The nanobody studied here covers a helical surface on a DUF4363 domain-containing protein from a Pyrinomonadaceae bacterium, where nonpolar side chains lie among small polar residues and lysines. All structures and binding effects are computed from modelled complexes, and none is measured.

Target sequence: MKKLLLPIALLSCLAFAGCSKDAEIESFITEFETVTQTMTSKIESGDAEGAKKVFDEKKESLKASWDGIKGARGFQVSEESKKKLMASVTKNVTALSGAVMKGAMKGGNANDMKSLLKEYQDIFKM

Starting nanobody: QVQLQESGGGLVQAGGSLRLSCAASGSISGYVAMGWYRQAPGKQREFVAISVVSLIFYAGSVKGRFTISRDNAKNTVYLQMNSLEPEDTAVYYCNVHRADGEYWGQGTQVTVSA

Predicted structure:
């Protein structure tokens, strides 16, 4: 039975909480996509109040998670993780923003939808 | 169909600057996002910068050196590229998102000599 050798540096990074930003990025993507896609679906169905409830429940967790990963760089983050993060963020923020703009054109609660989008976008601002 | 016209590429020495422009046809009020991607020879196309409504995102490799901006009156997105490095050499593509789909420009070559 052949043993696969793992580099000591990789094991040290797993034991050293700040070394493995790839895992933090994957955790953010999972939560972010769930929240954002749920909000998008509710906006598309005319349920702005439901979208706001979903956001309000998760906004502090999302902001904390984003703040923890937004400055990640160098050997702490693989190129694959960086590309995956940016692809997820741009796609899903764009989809939510598009749904809000379309929903506001239909009449409903346009001011509430725009206010929610502004509050959501503030997560990503410094 | 959305038509995109990119301009501003060229040859520049390391440390120099270029400004890319991408003019989009139609009313800019229909655009959710406008941005830039790049592709070096033999590499995958990679994200550079995007403006989504009021938000701006940059790839880490260009943050602090590149600036994206929009001129809504001209239906145009810009990429100001400062402190250029040979690693920035690529074809730069304009990318635009509307509610009805995603659109790409034909690309403009940027070459940064050592």
């Amino acid at each position: 039975m052949k043993k696969l050798l793992l580099p000591i540096a990789l094991l040290s990074c797993l034991a050293f909480a700040g070394c493995s930003k790839d895992a933090e990025i994957e955790s953010f993507i999972t939560e972010f996509e769930t929240v954002t896609q749920t909000m998008t679906s509710k906006i598309e169905s005319g349920d702005a109040e439901g979208a706001k409830k979903v956001f309000d429940e998760k906004k502090e967790s999302l902001k904390a998670s984003w703040d923890g990963i937004k400055g990640a760089r160098g050997f702490q983050v693989s190129e694959e993780s960086k590309k995956k993060l940016m692809a997820s963020v741009t796609k899903n923020v764009t989809a939510l923003s598009g749904a809000v703009m379309k929903g506001a054109m239909k009449g409903g609660n346009a001011n509430d939808m725009k206010s929610l989008l502004k509050e959501y976008q503030d997560i990503f601002k410094m | 169909q959305v038509q995109l016209q990119e301009s501003g590429g060229g040859l520049v020495q390391a440390g120099g600057s270029l400004r890319l422009s991408c003019a989009a046809s139609g009313s800019i009020s229909g655009y959710v996002a406008m941005g830039w991607y790049r592709q070096a020879p033999g590499k995958q196309r990679e994200f550079v910068a995007i403006s989504v409504v009021s938000l701006i995102f940059y790839a880490g490799s260009v943050k602090g050196r590149f600036t994206i901006s929009r001129d809504n009156a001209k239906n145009t997105v810009y990429l100001q590229m400062n402190s250029l490095e040979p690693e920035d050499t690529a074809v730069y593509y304009c990318n635009v998102h509307r509610a009805d789909g995603e659109y790409w420009g034909q690309g403009t070559q940027v070459t940064v000599s050592a």

Residues are numbered sequentially along each chain, without an antibody numbering scheme. At the start, the binder's framework F47 and CDR2 residues I50 and V52 cover target M86, T90, V93 and T94. Further along CDR2, S54, L55 and F57 reach target V89, Q121, F124 and K125. The binder's V32 in CDR1 and H97 in CDR3 also meet target T94. Each candidate adds substitutions to the current lead, initially this design, and is compared with it.

## Candidate 1

What does I50D/V53I/L55F/A99S do to the starting nanobody? Predicted affinity decreases sharply, and the starting design stays. No reliable pose emerges, so any explanation is an inference. Aspartate puts a charge where binder I50 rested on target T90, and phenylalanine may not fit where L55 lay against target Q121, F124 and K125.

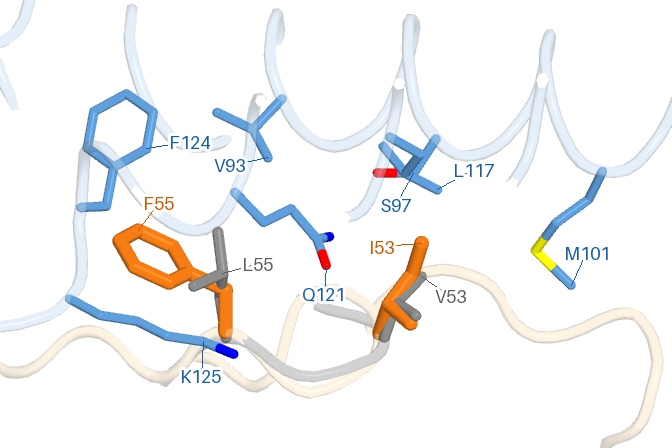
L55F and V53I are overlaid on the earlier pose near target M101, Q121 and F124, with old side chains gray, new ones orange and target residues blue. Dashes in these pictures mark polar contacts in a single prediction; a bond that most other predictions lack is treated as absent in the text.

## Candidate 2

How does V32A/V52I/V53D/H97Q compare? It is a better predicted binder and becomes the current lead. Binder V53 only grazed the target, whereas D53 hydrogen-bonds to target Q121, plausibly a better match for that polar amide. Position 52 keeps target V93 and trades T94 for T90, and position 97 makes the same trade. Binder Y31 gains target M101, although A32 gives up valine's contacts. No single substitution can be credited.

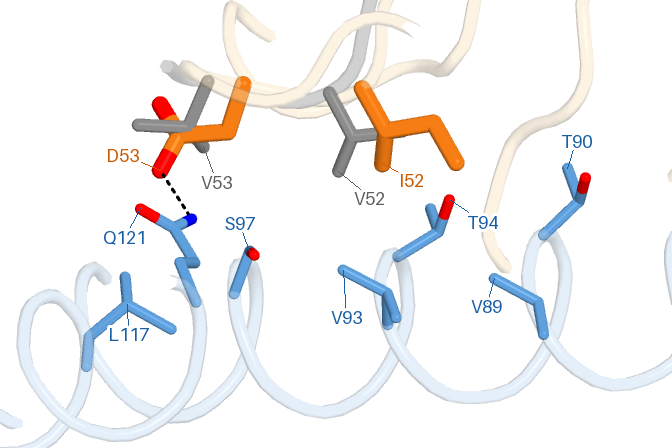
V52I and V53D are shown with target T90, V93 and Q121.

## Candidate 3

What follows from Y31I/L55D/F57G? The set is predicted to be very damaging and is dropped, with no dependable pose. Glycine removes the binder ring that lay against target W66, M86, V89 and F124, while aspartate brings a charge beside F124. Both probably cost nonpolar burial. The tyrosine that covered target S97, G98 and M101 is gone too.

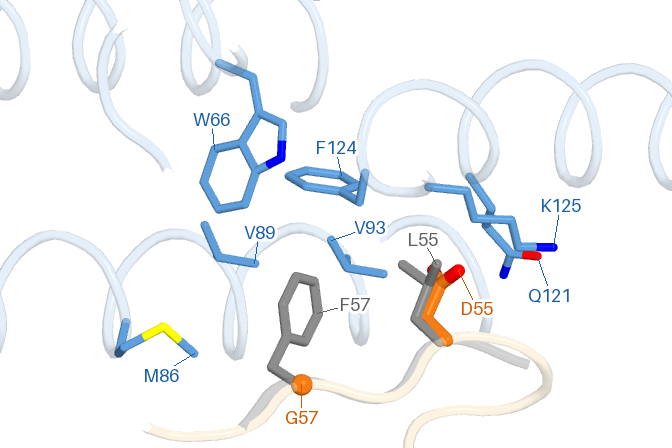
L55D and F57G are placed on the earlier pose by target W66, V89 and F124.

## Candidate 4

Where does G30S/A32V/S54E/A99V take the design? Predicted affinity increases, making this the current lead. In a shifted pose, binder position 54 exchanges a hydrogen bond to target Q121 for salt bridges with K118 and K125, lysines that complement an acid. The restored V32 covers target T94, S97, G98 and M101, and V99 reaches target M101 and K102. Binder Q97 gains target T94, while Y31 and S30 only brush M101. The added packing and charge pairing may both contribute.

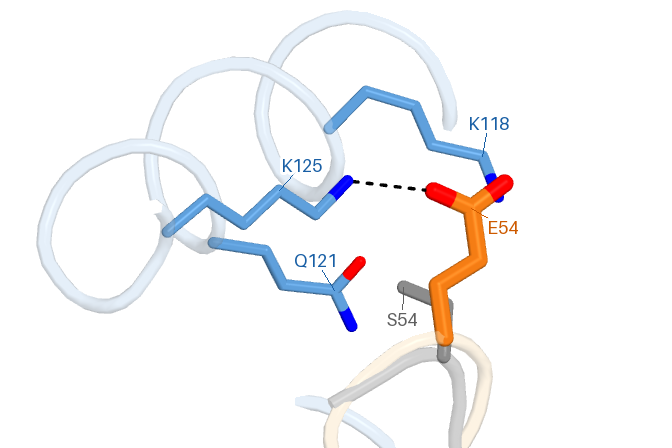
S54E appears with target K118, Q121 and K125.

## Candidate 5

What is the effect of I52T/L55S/F57Y/Q97S? It is expected to reduce affinity greatly and is not kept. The pose is uncertain, but every new side chain carries a hydroxyl. Three replace binder groups that covered largely nonpolar ground, including target V89, V93 and F124, where a buried hydroxyl could lack a partner.

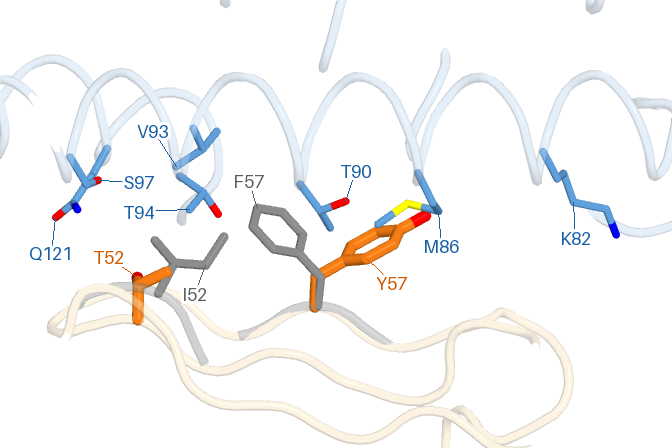
F57Y and I52T are set on the earlier pose near target M86, T90 and V93.

## Candidate 6

How does S30Y/V32A/L55F/Y58V fare? It is far inferior by the score and yields no trustworthy pose, so the lead stands. Alanine shortens the binder valine spanning target T94 to M101, yet V32A was also part of the improvement in candidate 2. L55F has now appeared in two heavy losses, which suggests, without proving, that a ring fits poorly beside target F124.

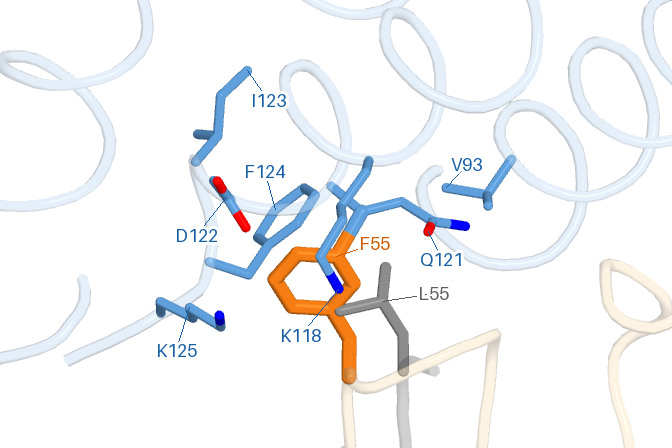
L55F is drawn with target Q121, F124 and K125.

## Candidate 7

What comes of Y31T/R98P/D100G? The combination is predicted to be advantageous and becomes the current lead. Binder position 31 in CDR1 still only skims target M101, and CDR3 positions 98 and 100 make no lasting contact before or after. Binder D53 now leans on target M101 instead of Q121, though it keeps its hydrogen bond to Q121. Binder F57 loses target M86, and V99 loses M101.

These contacts do not explain the gain. Proline and glycine might alter the shape CDR3 prefers.

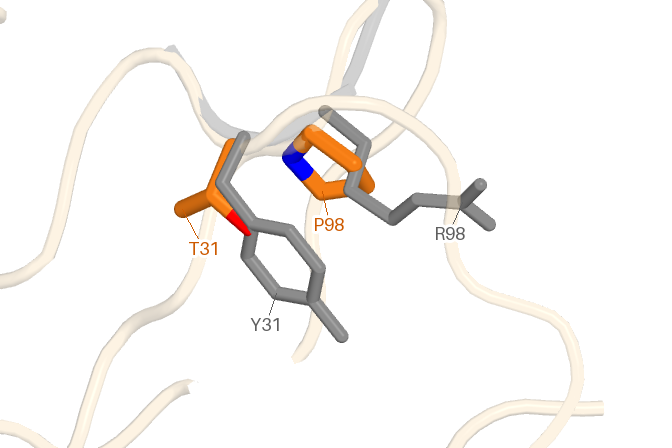
Y31T and R98P are shown, with no target residue close enough to draw.

## Candidate 8

What happens with I52F/D53E/Y58F? This is a much poorer predicted binder, with no settled pose, and it is discarded. A ring may crowd the spot where binder I52 meets target T90, V93 and T94. Glutamate keeps D53's charge, but its extra carbon could misplace the hydrogen bond to target Q121.

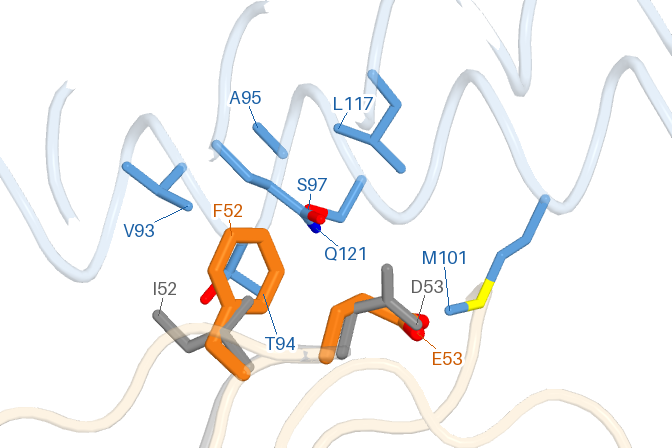
I52F and D53E are overlaid on the earlier pose near target V93, T94 and Q121.

## Candidate 9

How does the interface respond to T31K/I50Y/F57I/Y58D? Predicted affinity decreases steeply, and the lead is unchanged. Binder positions 31 and 58 had little contact to lose. With no reliable pose, suspicion falls on the bulky tyrosine over target T90 and on isoleucine, which may not span target W66, V89, T90 and F124 as F57 does.

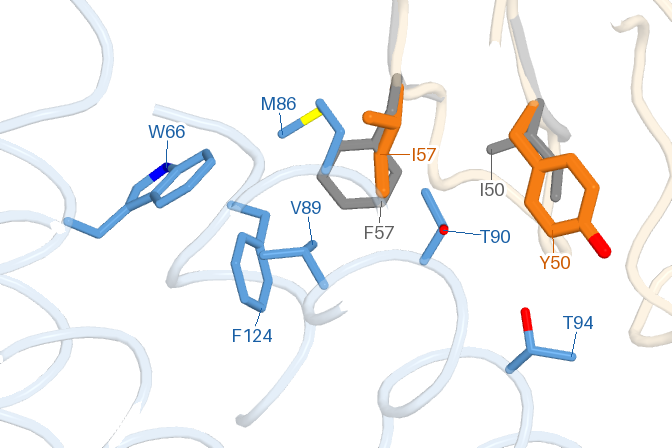
F57I and I50Y are laid on the earlier pose by target W66, V89, T90 and F124.

## Candidate 10

What does V32T/I50M/E54T/Q97F bring? It is predicted to be strongly damaging and is set aside. The pose shifts, and binder T32 holds none of valine's four target partners, despite its similar shape. T54 hydrogen-bonds to target Q121 in place of the salt bridge to K125, and M50 only grazes the target. Binder F97 gains target T90 and K91, but framework F47 loses T90, and binder E46 comes near the like-charged target E79. The new packing apparently cannot offset these costs.

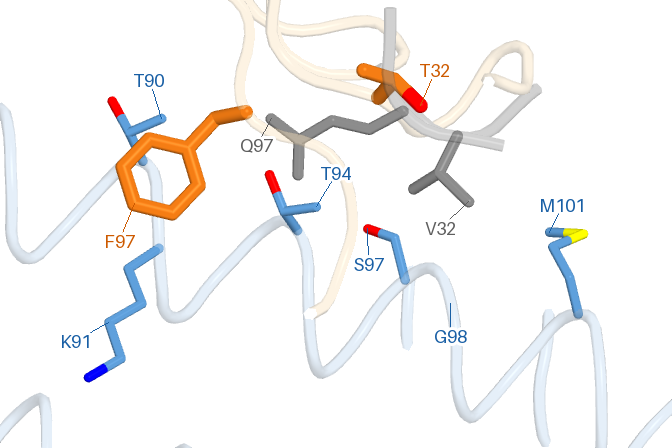
V32T and Q97F appear with target T90, K91, T94 and G98.

## Candidate 11

Where does I52Y/D53N/E54N/F57D rank? It is much inferior by the score and is not adopted. No pose can be trusted, but asparagine at binder position 54 cannot form the salt bridge to target K125. Aspartate also replaces the ring facing target W66 and F124, and tyrosine may be too large beside target V93.

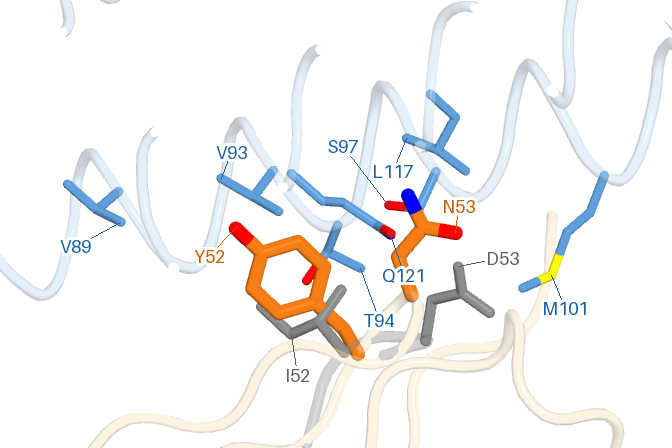
I52Y and D53N are placed on the earlier pose near target V93, M101 and Q121.

## Candidate 12

What is the result of I52L/E54L/L55I/Q97R? It is expected to reduce affinity substantially, so the lead stays. Binder L52 keeps target T90 but loses V93 and T94, and I55 loses target K125. L54 gives up the salt bridge, instead touching target K118 and Q121 and making a backbone hydrogen bond to Q121. R97 rests on target T90, which binder F47 leaves. Leucine and isoleucine are isomers, so the thinner packing at 52 and 55 suggests that branching matters.

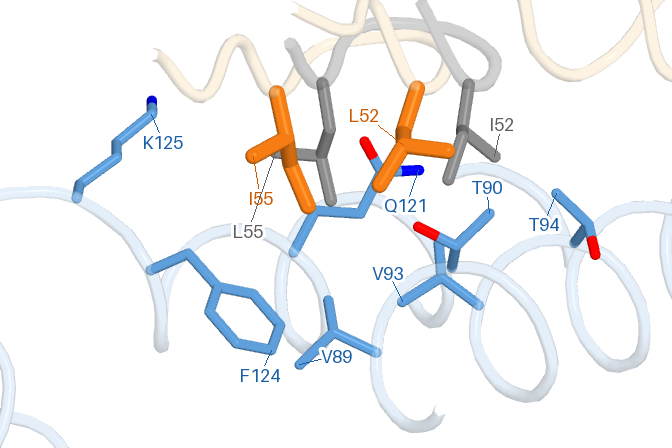
I52L and L55I are shown with target T90, V93, F124 and K125.

## Candidate 13

How does I50Q/I52S/Q97N turn out? Predicted affinity decreases markedly, no clear pose is found, and the set is dropped. The binder's two isoleucines covered target T90, V93 and T94. Threonine has a methyl group as well as a hydroxyl, so this patch may favor hydrocarbon partners over glutamine and serine.

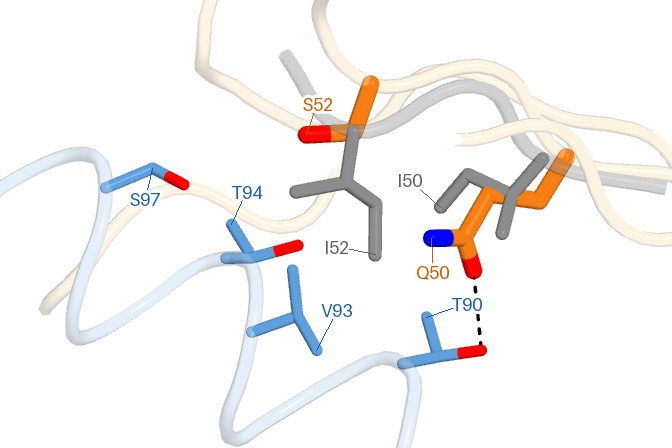
I52S and I50Q are drawn with target T90, V93 and T94.

## Candidate 14

What does T31R/E54D/F57Y/V99I change? The design becomes a far poorer predicted binder with an uncertain pose, and it is not carried forward. Three of these substitutions look mild. Even so, the shorter aspartate may fall short of target K125, and tyrosine adds a hydroxyl near target W66 and F124. F57Y also appeared in candidate 5, though neither case isolates it.

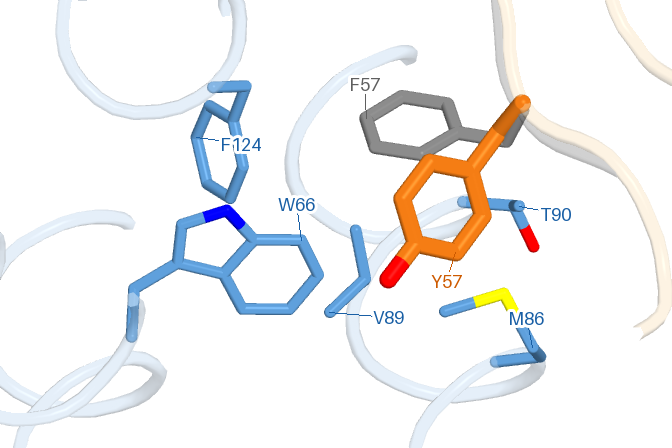
F57Y is overlaid on the earlier pose by target W66, V89 and F124.

## Candidate 15

How does V32F/I52L/D53H/L55V perform? It is predicted to be highly damaging, and the lead remains. The nanobody takes a different pose, with F32 on target V93, Q121 and F124, and V55 on target W66. Binder H53 meets target F124 without the hydrogen bond to Q121, and L52 has only glancing contacts. The ring at 32 may be too large for valine's seat over target G98.

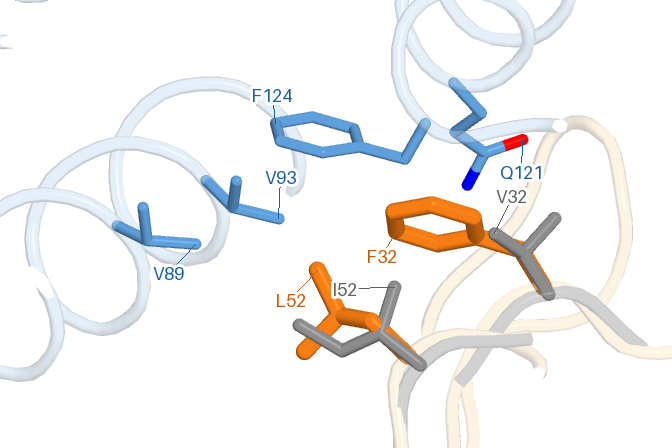
V32F and I52L appear near target V93, Q121 and F124, with the old binder laid onto the new pose.

## Candidate 16

What is the outcome of V32I/E54Y/F57W? It is expected to reduce affinity considerably and is not retained. Binder W57 reaches target L85, M86 and M126 but loses T90 and F124. I32 merely brushes target T94, and Y54 rests on target K118 and Q121 without a salt bridge. Binder F47, D53 and L55 each lose a contact too, suggesting that the extra bulk unsettles its neighbors.

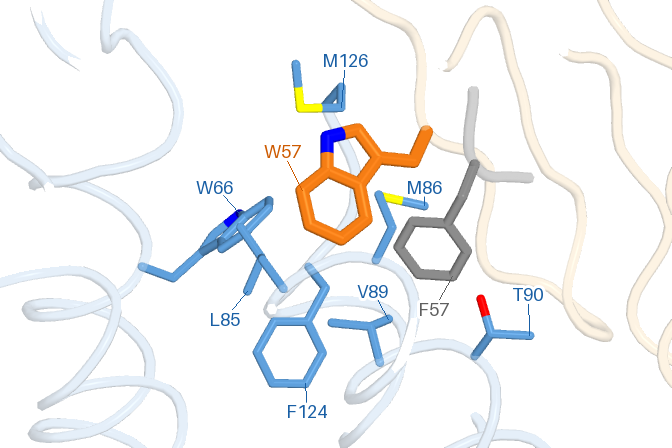
F57W is shown with target W66, L85, M86, V89 and M126.

## Candidate 17

How does I50R/I52L/F57L measure up? It is far inferior by the score, lacks a dependable pose and is discarded. Arginine brings a long, charged side chain to the binder position over target T90. The two leucines stay nonpolar but may not reproduce the fit of I52 on target V93 or of F57 on target W66 and F124.

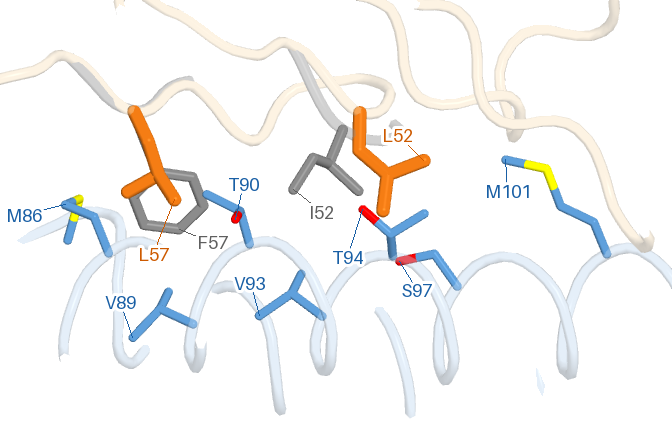
F57L and I52L are set on the earlier pose near target V89, T90 and V93.

## Candidate 18

What follows from A33M/I50M/D53F/F57M? Predicted affinity decreases greatly, with no reliable pose, and the lead is kept. Phenylalanine cannot make binder D53's hydrogen bond to target Q121. Methionine may crowd target T94 from position 33, and may be too flexible to replace the binder's I50 and F57.

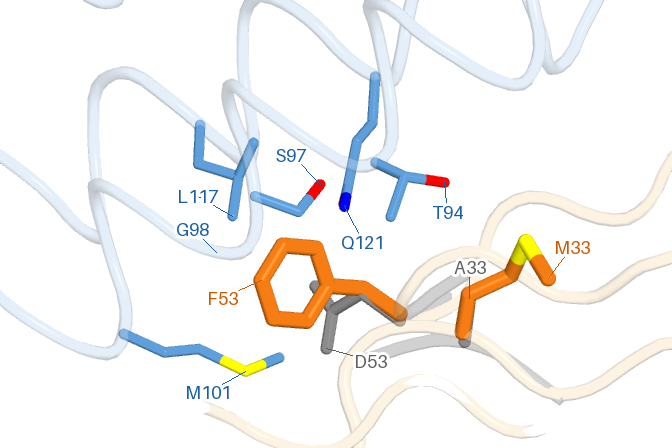
D53F and A33M are laid on the earlier pose near target T94, M101 and Q121.

## The final design

The best design overall is candidate 7, a far better predicted binder than the start, with a confidently modelled interface. It carries G30S/Y31T/V52I/V53D/S54E/H97Q/R98P/A99V/D100G, with V32 restored.

Final nanobody: QVQLQESGGGLVQAGGSLRLSCAASGSISSTVAMGWYRQAPGKQREFVAISIDELIFYAGSVKGRFTISRDNAKNTVYLQMNSLEPEDTAVYYCNVQPVGGEYWGQGTQVTVSA

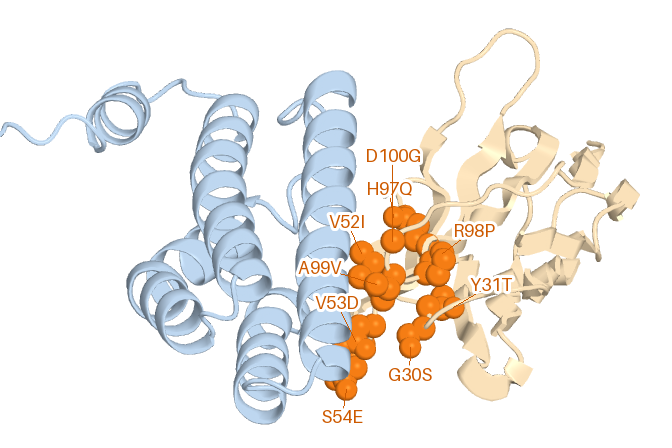
The whole final complex shows the target in pale blue and the binder in pale orange, with side chains that differ from the start as orange spheres.

The predictions favor a closely fitted nonpolar core, supplied mostly by CDR2. Binder F57 lies against target W66, V89, T90 and F124, and L55 against target Q121, F124 and K125. Binder I50 and I52 cover target T90, V93 and T94, supported by framework F47 on target M86 and T90. A compact valine at binder position 32 suits the stretch around target G98, and V99 adds packing on target K102.

Beside this core, the predictions favor two binder acids: D53 to hydrogen-bond with target Q121, and E54 to pair with target K125.

They disfavor charged or polar groups in the core, rings at binder positions 32, 50, 52 and 55, and loss of the acids. Every candidate that altered I50, L55 or F57 scored far worse, even with similar side chains. Because substitutions always came in groups, these preferences are inferred from patterns across candidates.